Side-chain choices in an antibody against a DUF2732 protein

The target was a DUF2732 family protein from Erwinia aphidicola, or possibly one domain of it.

Target sequence: MKMTRQDIKKNTSPSADMVQEICTNAHIEGRKDMATLLSSRLDHMATRASIDQLSAVEIVELMREESATWVNQWH

The site was mostly helical. It included basic R41 and R48, acidic D52, E58, E61, E65 and E66, and nonpolar L37, L54, L62, W70 and W74. The binder was an antibody Fv, numbered sequentially along each chain. Residues marked VH or VL belong to the binder, and all others to the target.

Starting Fv: VH: EVQLQESGPGLVKPGGSLSLSCAASGFTFSDYKMSWVRQTPERGLEWVAYILRSGSARYAPSTVKGRFTVSRDNAKNTLYLQMNSLTSEDTAVYYCAALLVEIGTTRLYWGQGTLVTVSS VL: DIQMTQSPASLSASVGDRVTITCRASENIFFYLAWYQQKPGKSPKLLVYNANKLYEGVPSRFSGSGSGTDFSLTISSLQPEDFATYYCQHTFGLRRTFGSGTKLEIK

A model of the two together, with the target as the first chain:
Amino acid sequence: MKMTRQDIKKNTSPSADMVQEICTNAHIEGRKDMATLLSSRLDHMATRASIDQLSAVEIVELMREESATWVNQWH
Amino acid sequence: EVQLQESGPGLVKPGGSLSLSCAASGFTFSDYKMSWVRQTPERGLEWVAYILRSGSARYAPSTVKGRFTVSRDNAKNTLYLQMNSLTSEDTAVYYCAALLVEIGTTRLYWGQGTLVTVSS
Amino acid sequence: DIQMTQSPASLSASVGDRVTITCRASENIFFYLAWYQQKPGKSPKLLVYNANKLYEGVPSRFSGSGSGTDFSLTISSLQPEDFATYYCQHTFGLRRTFGSGTKLEIK
């Protein structure tokens, strides 16, 4: 069923309510996207560490470099 | 002025050995991850080895592993590549490179390259 | 290993043209992709890192885009000094494989 113009309340400011809903949804989707990226990146680092048999020193250096890369990328 | 300078060109016969050096100046050498990259017209750019700030090193595919050793001397600001059991496939221009990634900073420097020729 | 397929292998263009060079990775490399410029007899020079970050001192006519497996380098208005060979490189993990290069020539 399609929403008609009469389904929209008279005197409601749809721009204000719509903006709030759009901002809230965008914020939630951004958090989901970042969680997915972080999960995939961590899993890849763990997989590479296992396959390449990285030492603890190598893993620490990679993690520190990755931490800086994320801040630099998104800031 | 930042500078990375590889040792001069080398000519060596198959089966021989050669040691390359890369002298660094103008930056804090001990903060940088160092690498060797080589290039031919046929194979293009090929990563050879890296060495972490800690001295831990990794090498390209097994055809290079076991024949090459990378090392660094932070007191002398110098990177080294020892190449043994050389073949004609090792003929290339060799570059050293320095990489720093920190919050607010990404810096990559390249040397000018040095030609290594392996021929009879 | 992650293979980098770069295209085209060569490209002819005129000063002022908009040029796009592409690079494809054999598996997901997220945003870990760099672009280099190299002129004959010179070492490579970094243009773009992490897919879309312009290296300091690089003219703003250069830009990078893409994520995952498909990436591109765009030069919005070619200058005479831009005729060179361009390489992509993945920087994902420890092995950092280069593409085969794109030679950009004057038409």

All structures and binding outcomes were computational estimates, and none was measured. Each design was built on and compared with the reference, the best design so far, which was initially the starting Fv.

The first design carried VH T105N in CDR-H3, where threonine only grazed N72. The predicted effect was neutral, and the reference stayed. Asparagine remained just as marginal, probably too peripheral to matter.

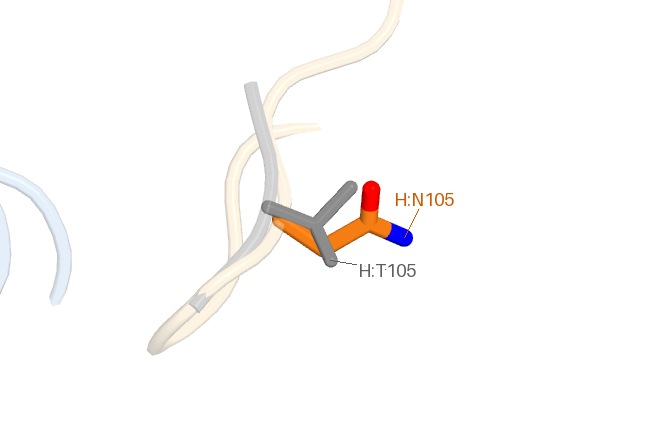
VH T105N, with no target residue close enough to draw; close-ups show old side chains in gray, new ones in orange and target residues in blue. These views use one predicted model apiece and draw its polar contacts as dashes; the description keeps to bonds found in a majority of the models.

The next design combined VH V101T + VL F31Y + VL Y32M. In CDR-H3, valine had packed on E65. In CDR-L1, phenylalanine had rested on T69, Q73 and W74, while tyrosine had hydrogen-bonded to R41, E66 and W70. The design was inferior by the score and was dropped. No reliable pose emerged. Methionine lacks tyrosine's hydroxyl, which may have mattered, but no single replacement could be blamed.

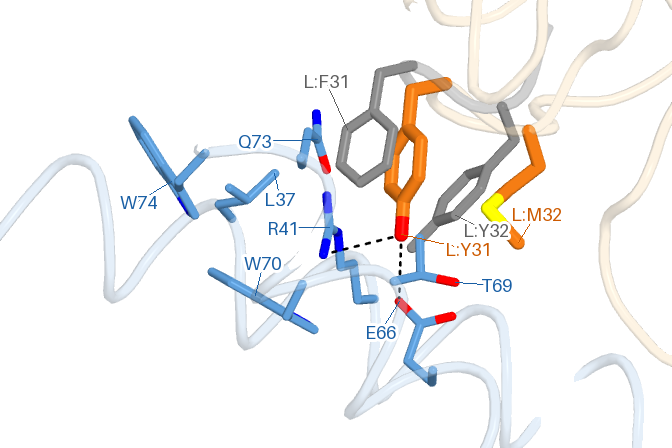
VL F31Y + VL Y32M, with target residues including R41, E66, W70 and W74.

VH L52F altered a CDR-H2 leucine lying against E58 and E61. The modelled interface improved, and this design became the reference. Phenylalanine kept both contacts and reached L62. Nearby, VH R53 packed on E61 and VH S56 gained a hydrogen bond to E58, although VL L94 lost L54. The larger ring probably covered more of the leucine and the glutamates' nonpolar stems.

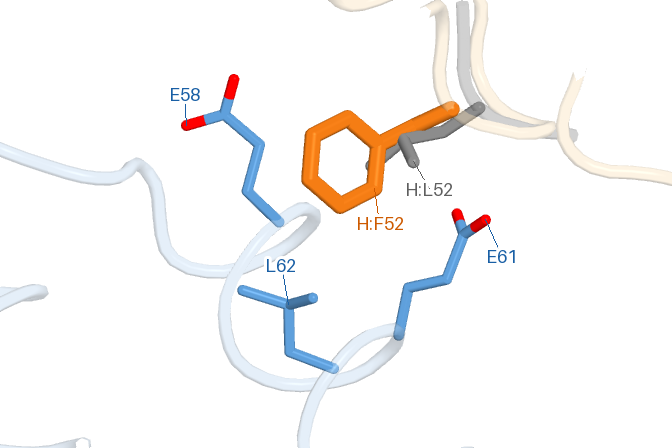
VH L52F, with E58, E61 and L62.

In the same loop, VH S54G removed a side chain that brushed V57 and E61. The score hardly moved, so serine was retained. Glycine still skimmed E61, suggesting that the hydroxyl had contributed little.

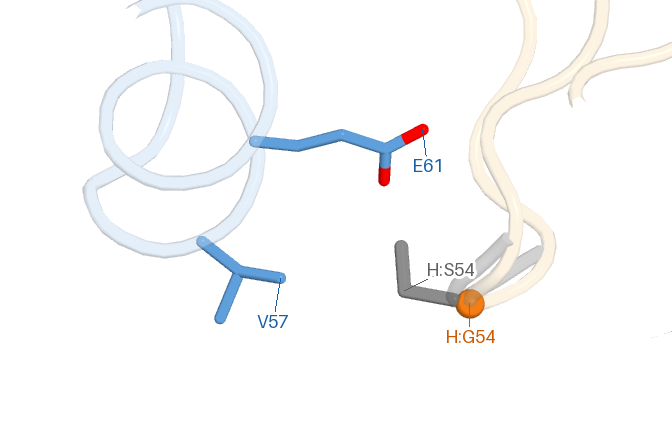
VH S54G, with V57 and E61.

VL L94H replaced a CDR-L3 leucine that packed on L62. The change was computed to be neutral and was not kept. Histidine packed on D52 instead, and VL F30 gained contact with R41. The gains and the loss may have cancelled.

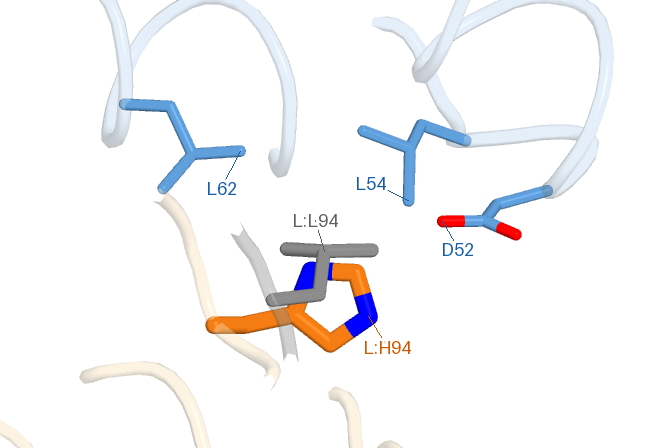
VL L94H, with D52, L54 and L62.

VL L94F exchanged that same leucine, still against L62, for phenylalanine. This was predicted to stabilize the complex and gave a new reference. The ring packed on both D52 and L54, while VL F30 gained R41 and H44. Being larger and more hydrophobic than histidine, phenylalanine probably suited the surface around L54 better.

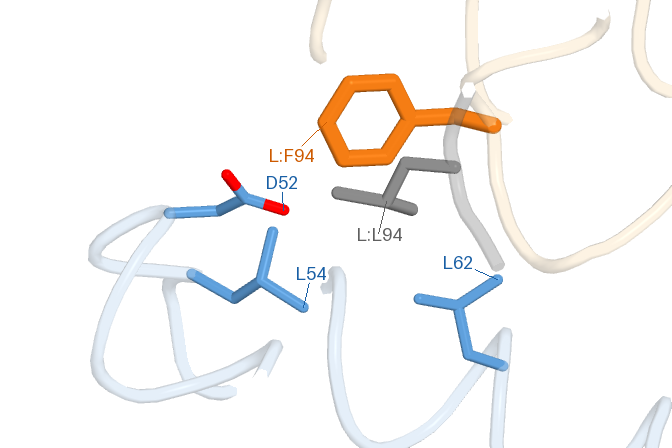
VL L94F, with D52, L54 and L62.

VH F52H changed the ring covering E58, E61 and L62. The modelled interface deteriorated sharply, and phenylalanine stayed. Histidine held only E61. VH R53 lost its backbone hydrogen bond and packing there and lay near the like-charged R64, while VH S56 lost its hydrogen bond to E58. Since leucine had also served here, hydrophobic bulk seemed to matter more than a ring alone.

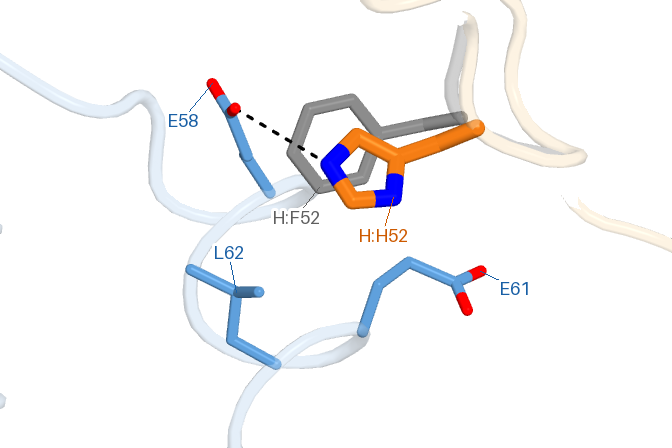
VH F52H, with E58, E61 and L62.

VL F94E put a carboxylate where phenylalanine met D52 and L54. The predicted effect was strongly negative, and the design was discarded. Glutamate made only glancing contact with R48 and L62. Despite a few gains elsewhere, VL F30 lost R41 and H44, and VH R58 lost its hydrogen bond to the Q53 backbone. Lost nonpolar packing and repulsion from D52 were plausible causes.

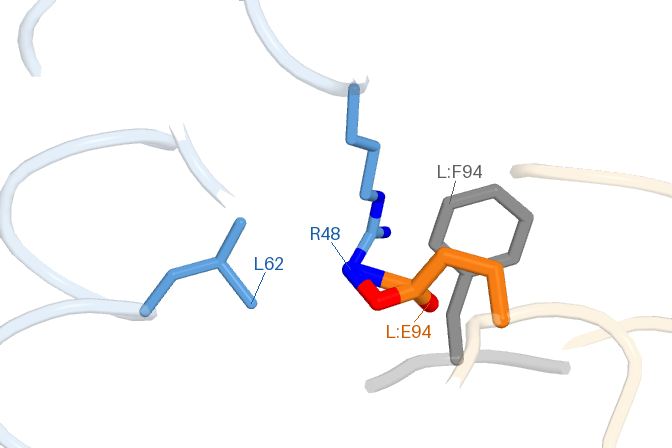
VL F94E, with R48 and L62 and the old binder laid onto the new pose.

VH S56T added a methyl group to a CDR-H2 serine that packed on and hydrogen-bonded to E58. This was computed to be unfavorable, so the reference stood. Threonine preserved both interactions, and the only loss was the packing of VL Y32 on E66. The local contacts did not explain the result.

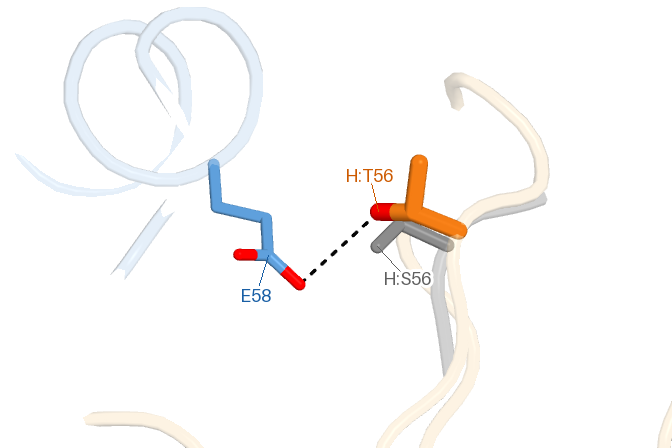
VH S56T, with E58.

Another design joined VH V101P + VH E102S + VL K53R. Valine had packed on E65, glutamate had made a backbone hydrogen bond with N72, and the CDR-L2 lysine had lain on Q73 and hydrogen-bonded to its backbone. The combination was predicted to destabilize the complex greatly and was set aside. None of the new residues held a steady contact, and VH F52 lost L62, VL F30 lost S40 and VL N50 lost its bond to Q73. Proline may have distorted CDR-H3, but its effect was not isolated.

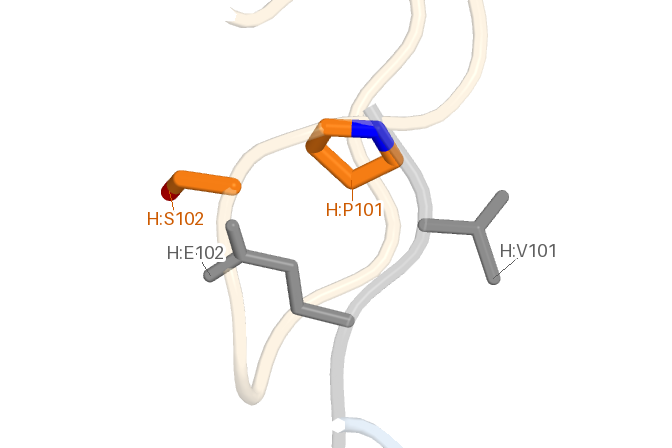
VH V101P + VH E102S, with the old binder laid onto the new pose and no target residue close enough to draw.

VL F31I + VL Y32K + VL F92D replaced three aromatic residues. The first had packed on T69, Q73 and W74, the second had hydrogen-bonded to R41, E66 and W70, and the third, in CDR-L3, had packed on R41 and H44. The design was superior by the score and became the reference. Isoleucine made little contact, but lysine formed a salt bridge with E66, and aspartate formed one with R41 and hydrogen-bonded to H44. VL F30 gave up S40 and H44 for W70 and W74. Complementary charges may have outweighed the lost aromatic contacts, although lysine also sat near R41 and aspartate near E66. The credit belonged to the set.

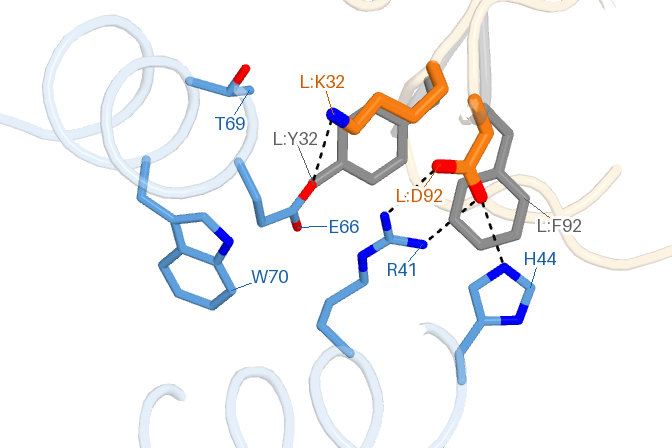
VL Y32K + VL F92D, with R41, H44, E66, T69 and W70.

VH E102D shortened the residue that made a backbone hydrogen bond with N72. The modelled interface was essentially unchanged, and glutamate remained. Aspartate kept the bond, which presumably did not depend on side-chain length.

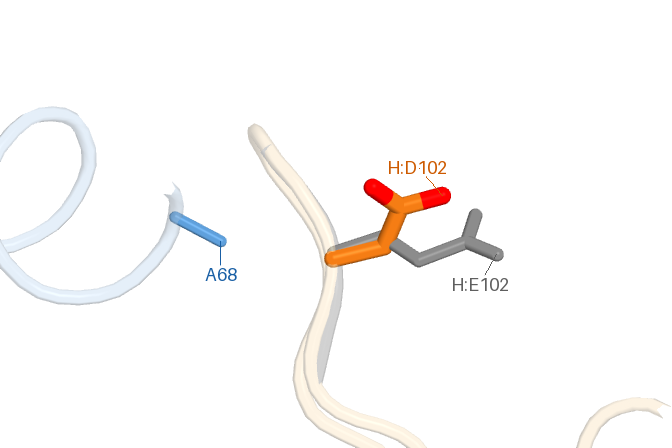
VH E102D, with A68.

VH V101I + VL F30L + VL T91W came next. Valine had packed on E65, the CDR-L1 phenylalanine had covered L37, R41, W70 and W74, and the CDR-L3 threonine had just grazed E65. The predicted effect was negative, and none was kept. Isoleucine made only faint contacts, leucine packed on R41 and H44, and tryptophan found no steady partner. The salt bridges from VL D92 to R41 and VL R96 to E65 disappeared, as did the bond from VL N50 to Q73. These losses probably hurt, but could not be traced to one replacement.

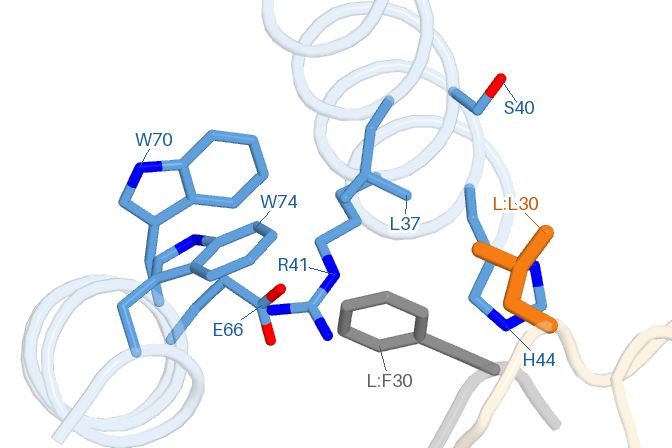
VL F30L, with target residues including L37, R41, H44, W70 and W74.

VH E102R reversed the charge of the glutamate linked to N72. The design was comparable by the score, leaving the reference in place. The backbone hydrogen bond survived again, suggesting that charge mattered as little as length here.

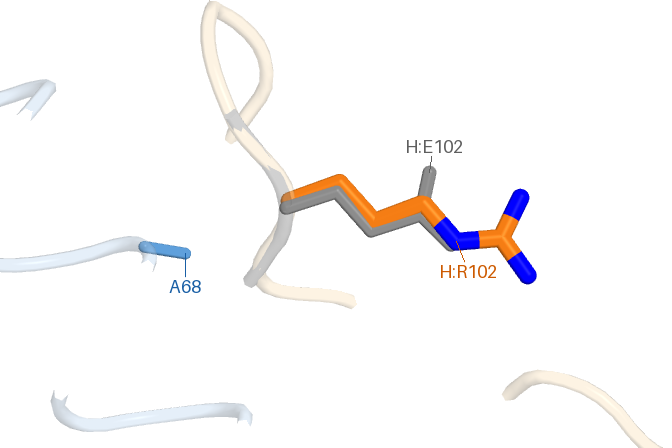
VH E102R, with A68.

VL R95Y replaced a CDR-L3 arginine that formed a salt bridge with D52 but lay near R48. The computed effect was negligible, and arginine stayed. Tyrosine packed on and hydrogen-bonded to both residues, while VL R96 lost its salt bridge with E65. New contacts and relief from repulsion may have balanced the two lost bridges.

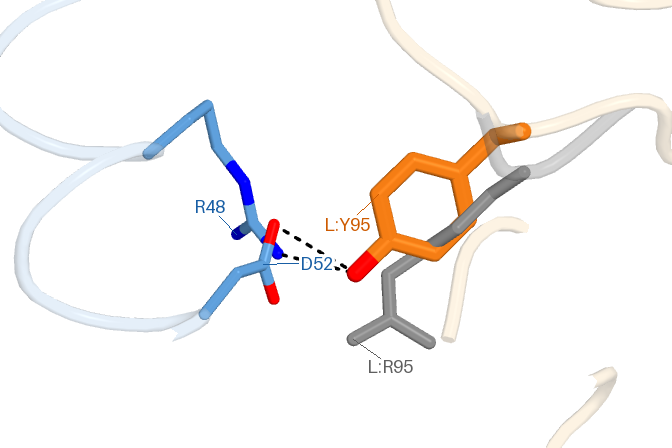
VL R95Y, with R48 and D52.

VH T106S trimmed a CDR-H3 threonine at the edge of N72. It was predicted to leave the complex about as stable and was not adopted. Serine had no consistent contact, but there had apparently been little to lose.

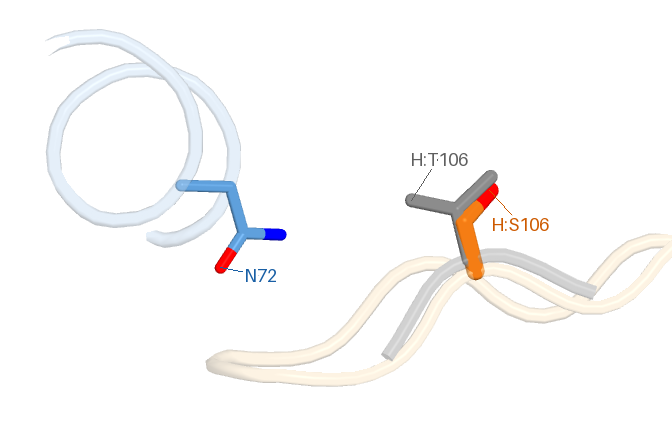
VH T106S, with N72.

VL F30Y added a hydroxyl to the ring lying on L37, R41, W70 and W74. The predicted effect was again neutral, and phenylalanine was retained. Tyrosine kept L37 and R41 but lost both tryptophans, so those two contacts may have been dispensable.

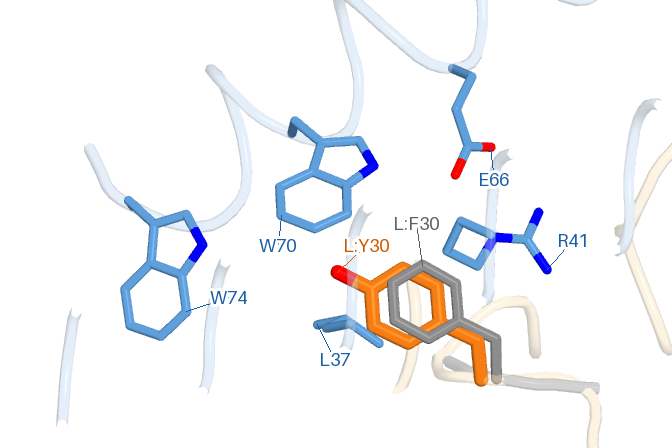
VL F30Y, with L37, R41, E66, W70 and W74.

The best design overall carried VH L52F + VL F31I + VL Y32K + VL F92D + VL L94F. It was far superior to the start by the score, with a moderately confident predicted interface.

Final Fv: VH: EVQLQESGPGLVKPGGSLSLSCAASGFTFSDYKMSWVRQTPERGLEWVAYIFRSGSARYAPSTVKGRFTVSRDNAKNTLYLQMNSLTSEDTAVYYCAALLVEIGTTRLYWGQGTLVTVSS VL: DIQMTQSPASLSASVGDRVTITCRASENIFIKLAWYQQKPGKSPKLLVYNANKLYEGVPSRFSGSGSGTDFSLTISSLQPEDFATYYCQHTDGFRRTFGSGTKLEIK

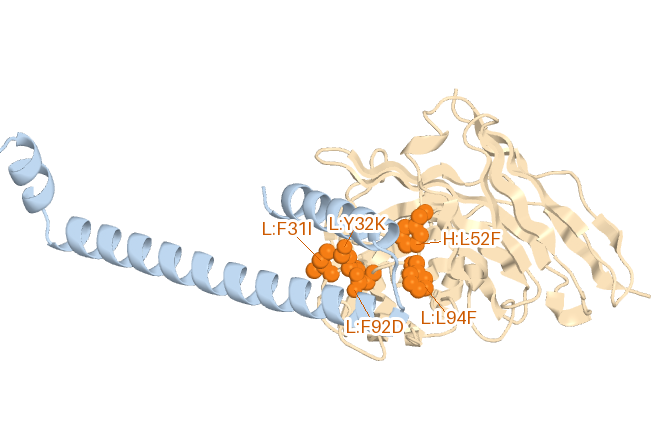
The whole final complex, with the target in pale blue, the binder in pale orange and side chains that differ from the start as orange spheres.

The predictions favored large hydrophobic side chains at two positions: phenylalanine at VH 52 over E58, E61 and L62, and at VL 94 against D52 and L54. They also favored, as a set, lysine at VL 32 facing E66, aspartate at VL 92 facing R41 and H44, and isoleucine at VL 31. Either phenylalanine or tyrosine suited VL 30, over L37 and R41.

Around these, the modelled interface relied on basic residues, with VH K33 and VL R96 meeting E65, VH R53 meeting E61 and VH R58 meeting E58, and on hydrogen bonds from CDR-H3 to N72 and from CDR-L2 to Q73. VH 54, 102, 105 and 106 and VL 95 tolerated the replacements tried. The predictions argued most strongly against histidine at VH 52, glutamate at VL 94 and the combination containing proline at VH 101, and also against threonine at VH 56. Every design that altered VH V101 fared worse, though always alongside other replacements, so keeping valine was the cautious choice.